Mutations in a minibinder against a tail terminator

The target was the tail terminator from Pseudomonadaceae.

Target sequence: MPIRDVQSEVIEALKTLLAPAGHVEEGDVRTMFDDEDTGLPDSLIVLQPGDTIELGFGQETPRMKNSVREQVTINIVPVTRKRQYAAELRTLRLAVKVATAGNKAGLDSVQGVQLVSFAAQPTVSPEQGRRWAFHVMPLQVTYVQPLQ

Starting binder sequence: SNLLEILEGYVKMGQVTKEKMWNLWKEMLQEIRMEIRSGELTPEEREELKDYIRMYKDQFKNYDREVYEWVLELQREINS

Predicted structure:
Amino acid sequence: MPIRDVQSEVIEALKTLLAPAGHVEEGDVRTMFDDEDTGLPDSLIVLQPGDTIELGFGQETPRMKNSVREQVTINIVPVTRKRQYAAELRTLRLAVKVATAGNKAGLDSVQGVQLVSFAAQPTVSPEQGRRWAFHVMPLQVTYVQPLQ
Amino acid sequence: SNLLEILEGYVKMGQVTKEKMWNLWKEMLQEIRMEIRSGELTPEEREELKDYIRMYKDQFKNYDREVYEWVLELQREINS
């Protein structure tokens, strides 16, 4: 196998962790719900990886030669097209919080994960009443990425 | 999907304790209370929130008395 992709392992672990709450899919909520998509359930959870940064880059702290520390924000995004979308989103939001309530948000199984927390987040209100509505839950994950 | 079934599933799998689940649920109920008291709900938002509260009242009636009573209090507040 090639070098482990720890971020990919985190995403797959989140899919497993969140599966009891519904369908989980990696994507981008701004584009994946374009017209004519009839294959998705009425509610789902989208995992939307954001920027990845290398921690300690440019610092005097010794850098490990065979690995780097990275931090990614993975947006966990409950999404629904149900008519009573506010109730559905509250249900999904709670399910996500419960699923991630454990140590390191339940990501202990991923070797190299060091810190996991929800970032402080602005309130995001759904805008469309009949189209897909969503909330964004930013999960910050700090991990060690091997380079060899 | 049914909230109670989802939450019980996570407890049965050991992902969360029942006490932690209850604390998270209470936090959500407190957020709802703040929305009701804000005075900023539109009539449409208010009706949606009434439906939400009614749904959870029915789901929790026989599950936990403390949570159920809190939901009843929210129902009284939004209907007043």

All structures and effects on binding described here were predicted by computer, and none was measured in an experiment.

1. L24Y and Y52M put an aromatic ring into binder helix 2 and removed one from helix 3. Neither original residue had assignable contacts, because the starting design could not be placed reliably on the target. The variant ranked lower, and its placement was also uncertain. The starting design remained the template, the best design so far and the basis for the next mutation.

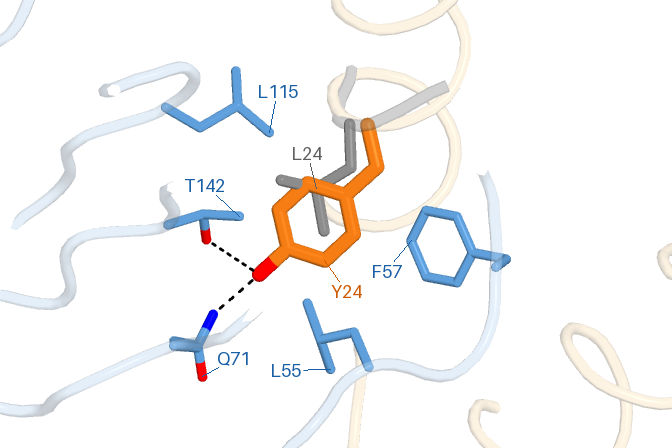
L24Y near target Leu55, Phe57 and Leu115, with the old binder overlaid on the new pose (old side chain gray, new orange, target residues blue). Dashes in these pictures mark polar contacts in a single prediction; the description keeps to bonds found in a majority of the models.

2. E48F replaced a helix 3 glutamate, which had no known partner, with a hydrophobic ring. The calculation disfavored it. No dependable interface emerged to explain why.

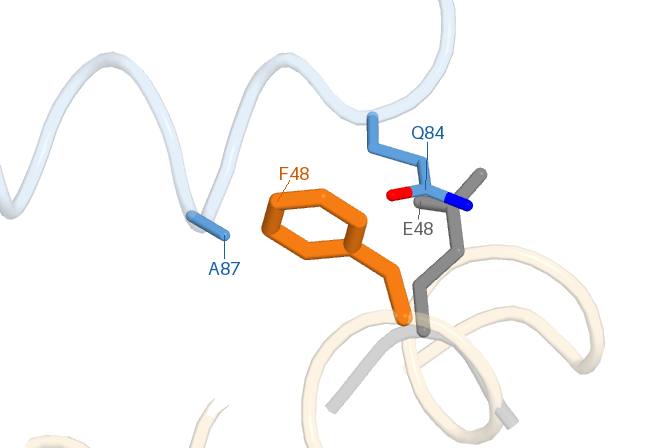
E48F near target Gln84 and Ala87, with the old binder overlaid on the new pose.

3. E35I exchanged a helix 2 glutamate, its contacts likewise unknown, for a branched nonpolar residue. This ranked below the template. The binder's position stayed unresolved.

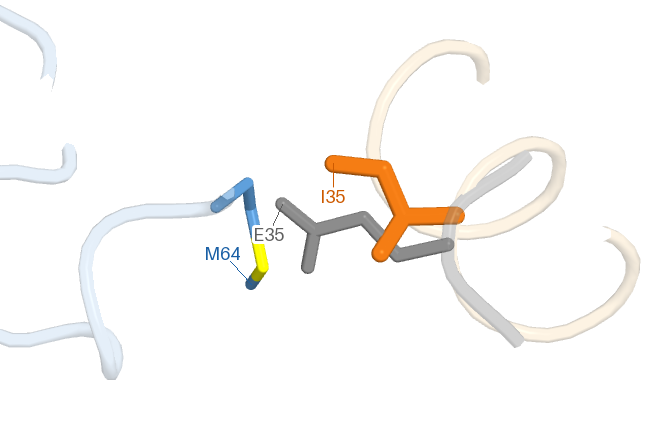
E35I near target Met64, with the old binder overlaid on the new pose.

4. L24E and E31Y added a charge at one helix 2 position and removed one at another, neither with defined contacts. The pair was disfavored. Again the model was too uncertain to supply a reason.

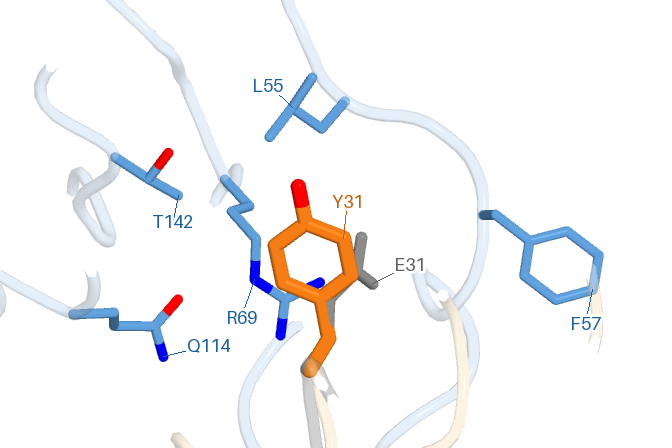
E31Y near target Phe57, Arg69 and Gln114, with the old binder overlaid on the new pose.

5. W25V and E48D shortened side chains in helices 2 and 3 that had no established partners. The variant ranked far higher and became the template. The binder now had a defined position: Asp48 formed a salt bridge with target Arg83 and lay against target Gln84, hydrogen bonding to it, while Val25 only grazed target Leu94. The shorter acid may have suited this polar loop, and removing tryptophan may have relieved crowding, but the two effects were not separated.

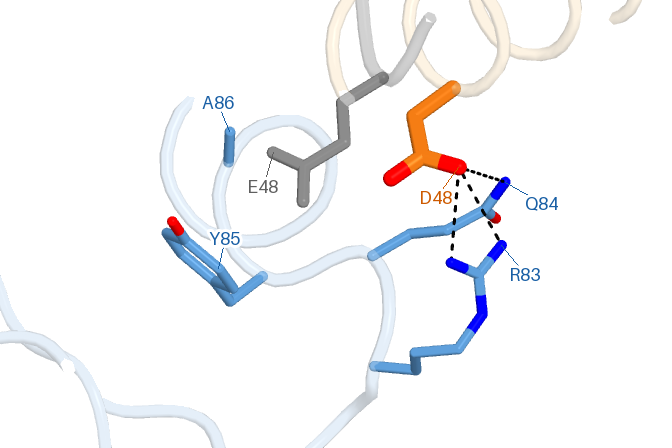
E48D with target Arg83, Gln84, Tyr85 and Ala86.

6. L7I altered a helix 1 leucine resting on target Leu94 and Val98, and D48N neutralized the partner of target Arg83 and Gln84. The calculation strongly disfavored the combination. Ile7 kept only Val98, Asn48 made no lasting contact, and other binder contacts with target Arg90, Val98 and Gly102 disappeared. Either the lost charge or the altered branching could have loosened the fit.

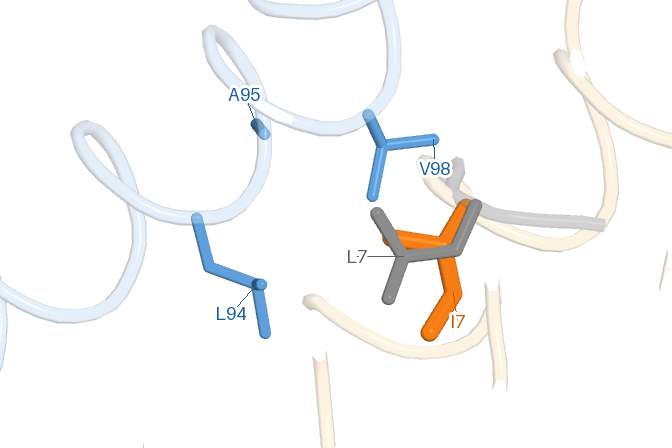
L7I with target Leu94, Ala95 and Val98.

7. D48Q and D51Q replaced two aspartates that hydrogen bonded to target Gln84, the first also pairing with target Arg83. The variant ranked much lower. It had no reliable placement, suggesting that longer, neutral amides could not stand in for one or both short acids.

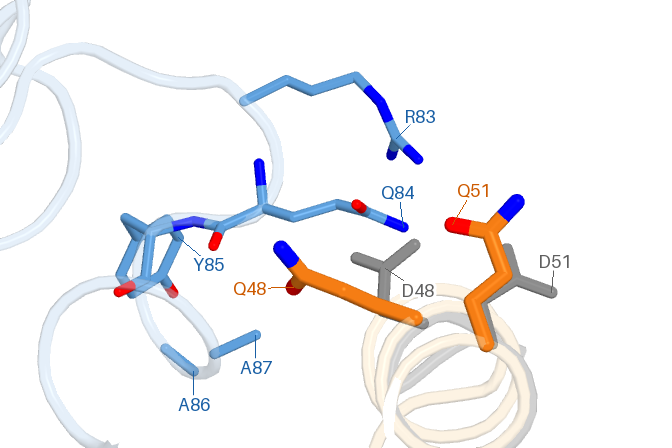
D48Q and D51Q near target Arg83 and Gln84, with the variant overlaid on the template's pose.

8. L7Y enlarged the leucine touching target Leu94 and Val98, while Y56N replaced a helix 3 tyrosine with no consistent target contact. This fell far below the template. The interface became uncertain, possibly because tyrosine was too bulky and polar for the hydrophobic patch under binder position 7, although Y56N may have contributed.

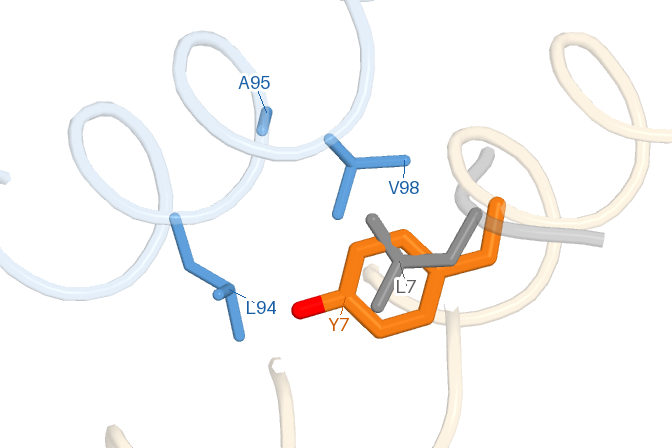
L7Y with target Leu94, Ala95 and Val98.

9. Y56A trimmed the same tyrosine, which lacked a steady partner, to a methyl group. The calculation favored it, and it was carried forward as the template. Ala56 had no steady partner either, so the contacts did not explain the gain.

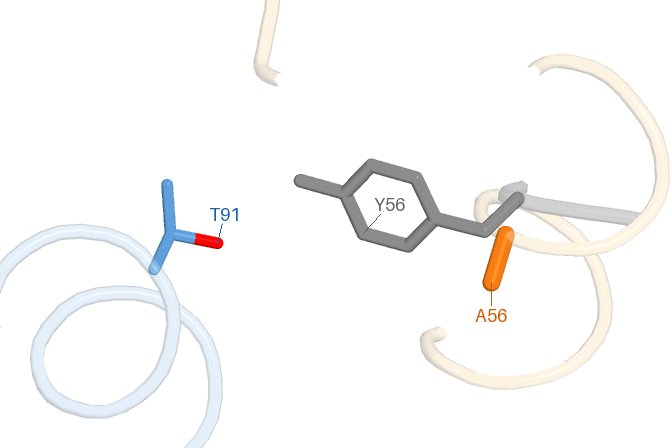
Y56A with target Thr91.

10. E35Y replaced the glutamate salt-bridged to target Arg90, and D51N neutralized an aspartate that now only brushed target Gln84. Together they were strongly disfavored. The binder could no longer be positioned with confidence. Losing the charge pair with Arg90 was a plausible cause, though neither mutation was tested alone.

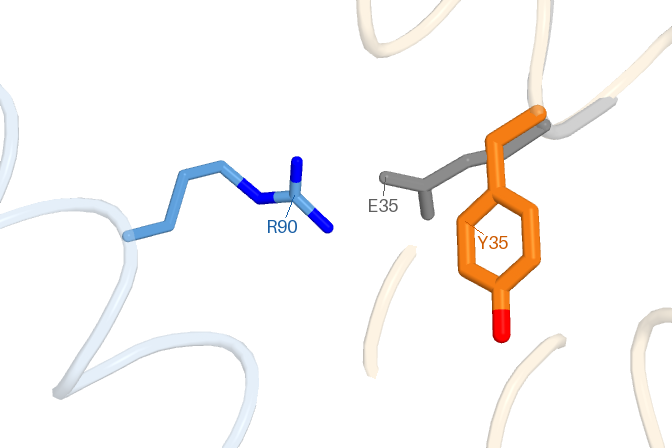
E35Y near target Arg90, with the variant overlaid on the template's pose.

11. M28F changed a helix 2 methionine lying across target Arg90 and Leu94, and D48Q changed the acid engaging target Arg83 and Gln84. The ranking dropped steeply. No trustworthy interface remained. A rigid ring may have fitted worse than flexible methionine, but the result also matched the earlier losses when Asp48 was neutralized.

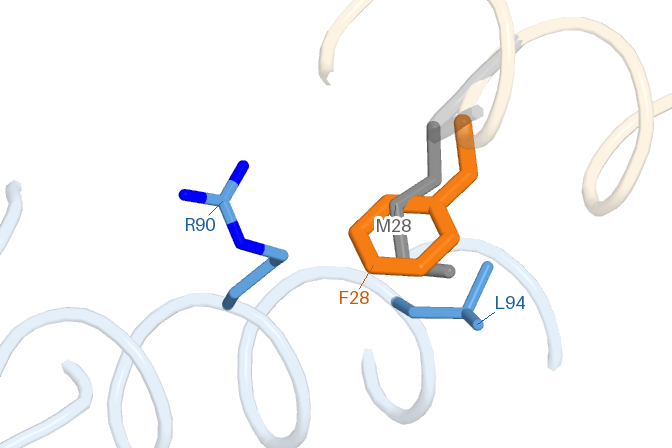
M28F near target Arg90 and Leu94, with the variant overlaid on the template's pose.

12. Q15R lengthened a binder loop residue that touched target Leu17 and Ala99 and hydrogen bonded to the Ala99 backbone. The variant ranked about level with the template, which was retained. Arg15 kept only Leu17, binder Met13 gained target Pro20, and binder Asp48 lost its links to Arg83 and Gln84. The contacts did not show why these losses were tolerated.

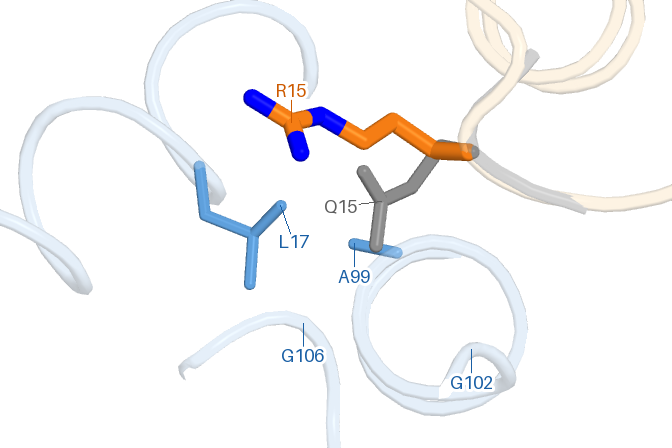
Q15R with target Leu17, Ala99, Gly102 and Gly106.

13. Y10W enlarged a helix 1 tyrosine that sat against target Pro20, Val98 and Ala99 and hydrogen bonded to the backbone of target Leu17. This single mutation was heavily disfavored. The binder lost its defined position, probably because the wider indole could reproduce neither the fit of the phenol ring nor the placement of its hydroxyl.

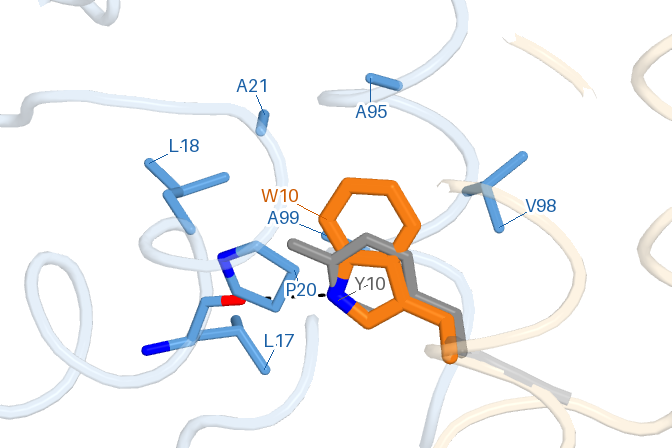
Y10W with target Leu17, Pro20, Val98 and Ala99.

14. I6F enlarged a residue in light contact with target Pro20, Ala21 and Ala95, while L7V shortened its neighbor on target Leu94 and Val98. The variant ranked far lower. Its placement was unresolved. Phenylalanine may have crowded helix 1 away from the target, or valine may have fallen short of the hydrophobic patch.

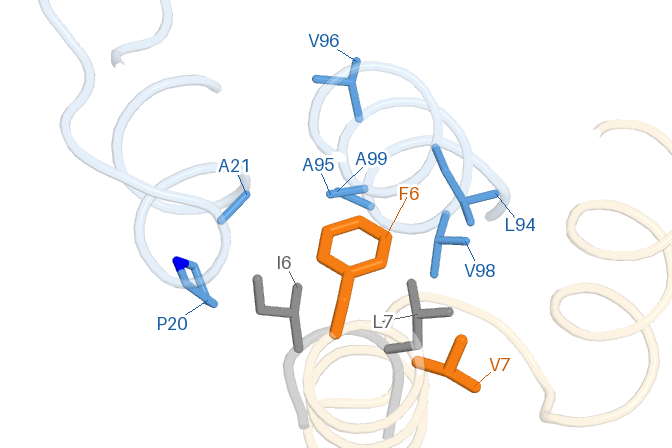
I6F and L7V near target Pro20, Ala21, Leu94 and Val98, with the variant overlaid on the template's pose.

15. I32L moved the branch point of a helix 2 side chain that leaned on target Arg90. The calculation strongly disfavored it. Leu32 still touched Arg90, but binder Met28 no longer did, and binder Asp48 lost its salt bridge and hydrogen bond. The new shape may have shifted helices 2 and 3 against the target. Since variant 12 tolerated similar losses at Asp48, those alone seemed an insufficient explanation.

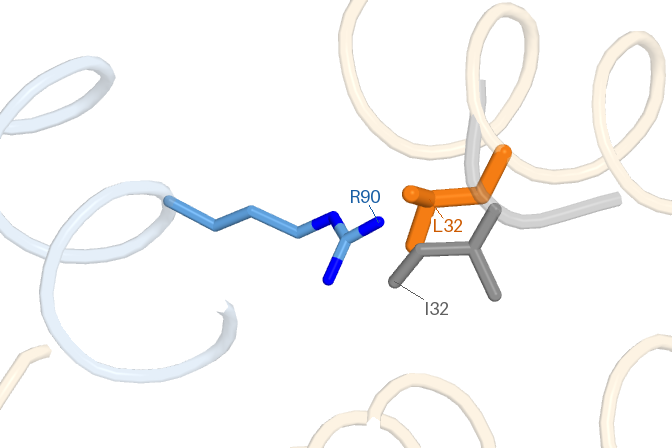
I32L with target Arg90.

16. Y10F removed the hydroxyl bonded to the backbone of target Leu17, and E44K reversed the charge of a helix 3 glutamate paired with target Arg83. A much lower ranking followed. Phe10 kept the nonpolar contacts and added target Ala95 but lacked the hydrogen bond, while Lys44 merely skimmed target Tyr85. Among other shifts, binder Ser1 reached target Glu88, and binder Leu3 and Leu7 left target Leu94. The missing hydroxyl, repulsion from Arg83, or both could have been responsible.

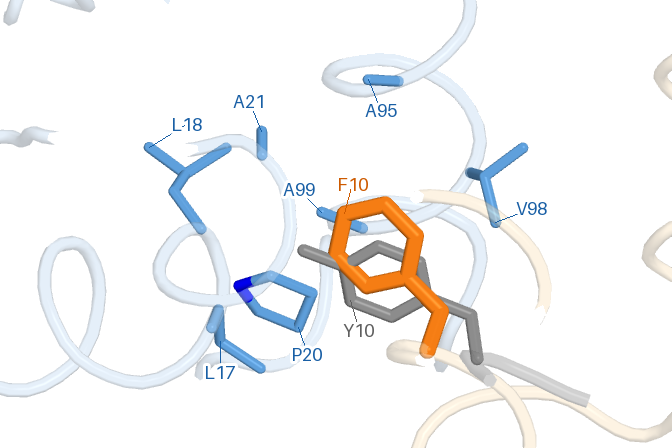
Y10F with target Leu17, Pro20, Ala95, Val98 and Ala99.

17. Q15R, at the loop contact with target Leu17 and Ala99, was combined with M28Y, at the contact with target Arg90 and Leu94. The pair was sharply disfavored. Tyr28 kept both partners and hydrogen bonded to the Arg90 backbone, and Arg15 retained Leu17 and the bond to Ala99. Despite some gains in helix 1, binder Leu7, Val16 and Met21 lost target Leu94, Ala101 and Val98, respectively. Because Q15R alone had made little difference, the likelier cause was the bulky ring at position 28 disturbing nearby packing.

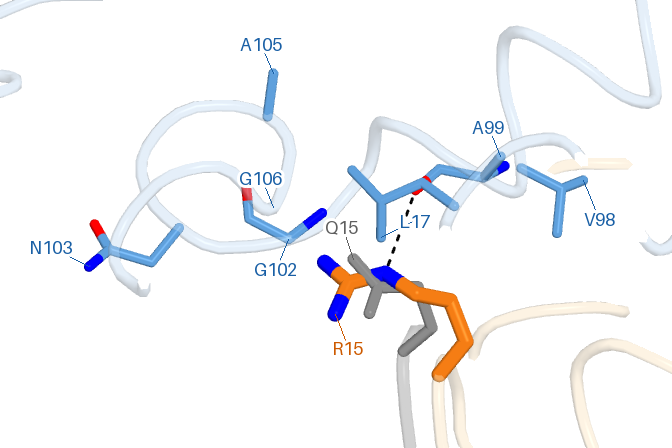
Q15R with target Leu17, Val98, Ala99 and Gly102.

18. Y52E replaced a helix 3 tyrosine that contacted target Ala87 and Arg90 and hydrogen bonded to target Thr91, and A56Y restored tyrosine where alanine had no regular partner. The variant ranked higher and became the template. Glu52 kept Ala87 and Arg90 and traded the hydrogen bond for a salt bridge to Arg90, while Tyr56 now lay against Thr91. This design differed from the lower-ranked variant 5 only by Y52E, suggesting that an acid beside Arg90 was useful and perhaps left room for Tyr56 to reach Thr91.

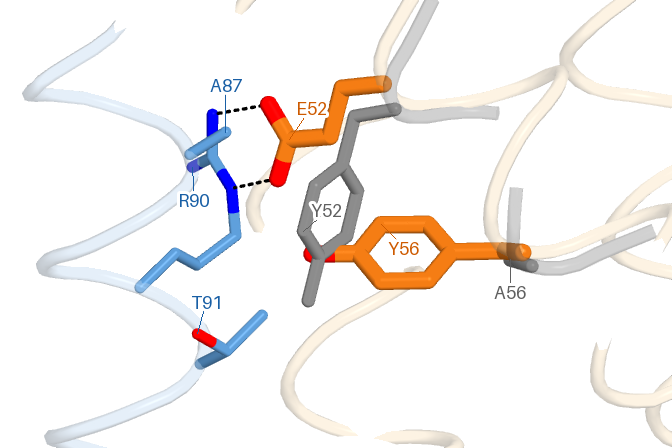
Y52E and A56Y with target Ala87, Arg90 and Thr91.

Variant 18 was the best overall. It carried W25V, E48D and Y52E relative to the start, ranked far above it, and had a confidently predicted interface.

Final binder sequence: SNLLEILEGYVKMGQVTKEKMWNLVKEMLQEIRMEIRSGELTPEEREDLKDEIRMYKDQFKNYDREVYEWVLELQREINS

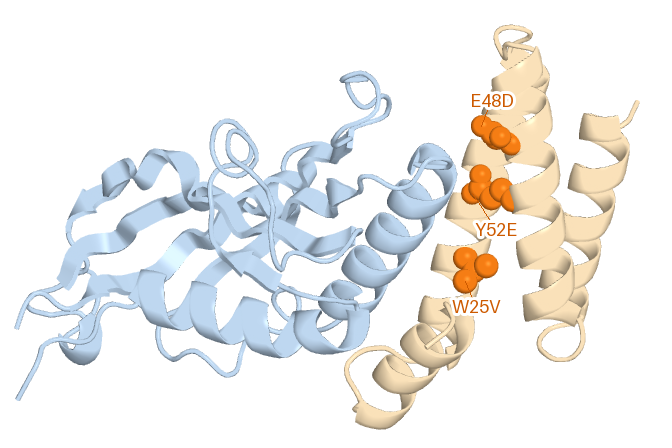
The final complex, with the target pale blue, the binder pale orange and the side chains changed by W25V, E48D and Y52E as orange spheres.

The predictions favored a binder that covered the target helix around Leu94 and Val98 with nonaromatic, hydrophobic side chains: Leu3, Leu7, Val16, Met21, Leu24 and Met28. Binder position 10 was best as tyrosine, with its ring against target Pro20, Val98 and Ala99 and hydrogen bonds to the backbone at target Leu17 and Ala21. Binder Gln15 added a backbone hydrogen bond to target Gly102, and this position tolerated arginine.

Around that center, the favored design met the target's basic and polar residues with acids. Binder Glu31 paired with target Arg93 and Lys97. Binder Glu35 and Glu52 paired with target Arg90, which also rested against binder Ile32, and binder Asp48 and Asp51 hydrogen bonded to target Gln84. The short acid at position 48 was favored together with a small residue at position 25.

The predictions argued most directly against tryptophan at binder position 10 and leucine at 32. With less certainty, because the mutations came in pairs, they also argued against aromatic rings at 6 or 28, replacing Leu7, removing the Tyr10 hydroxyl, and giving up the negative charges at 35, 44, 48 or 51.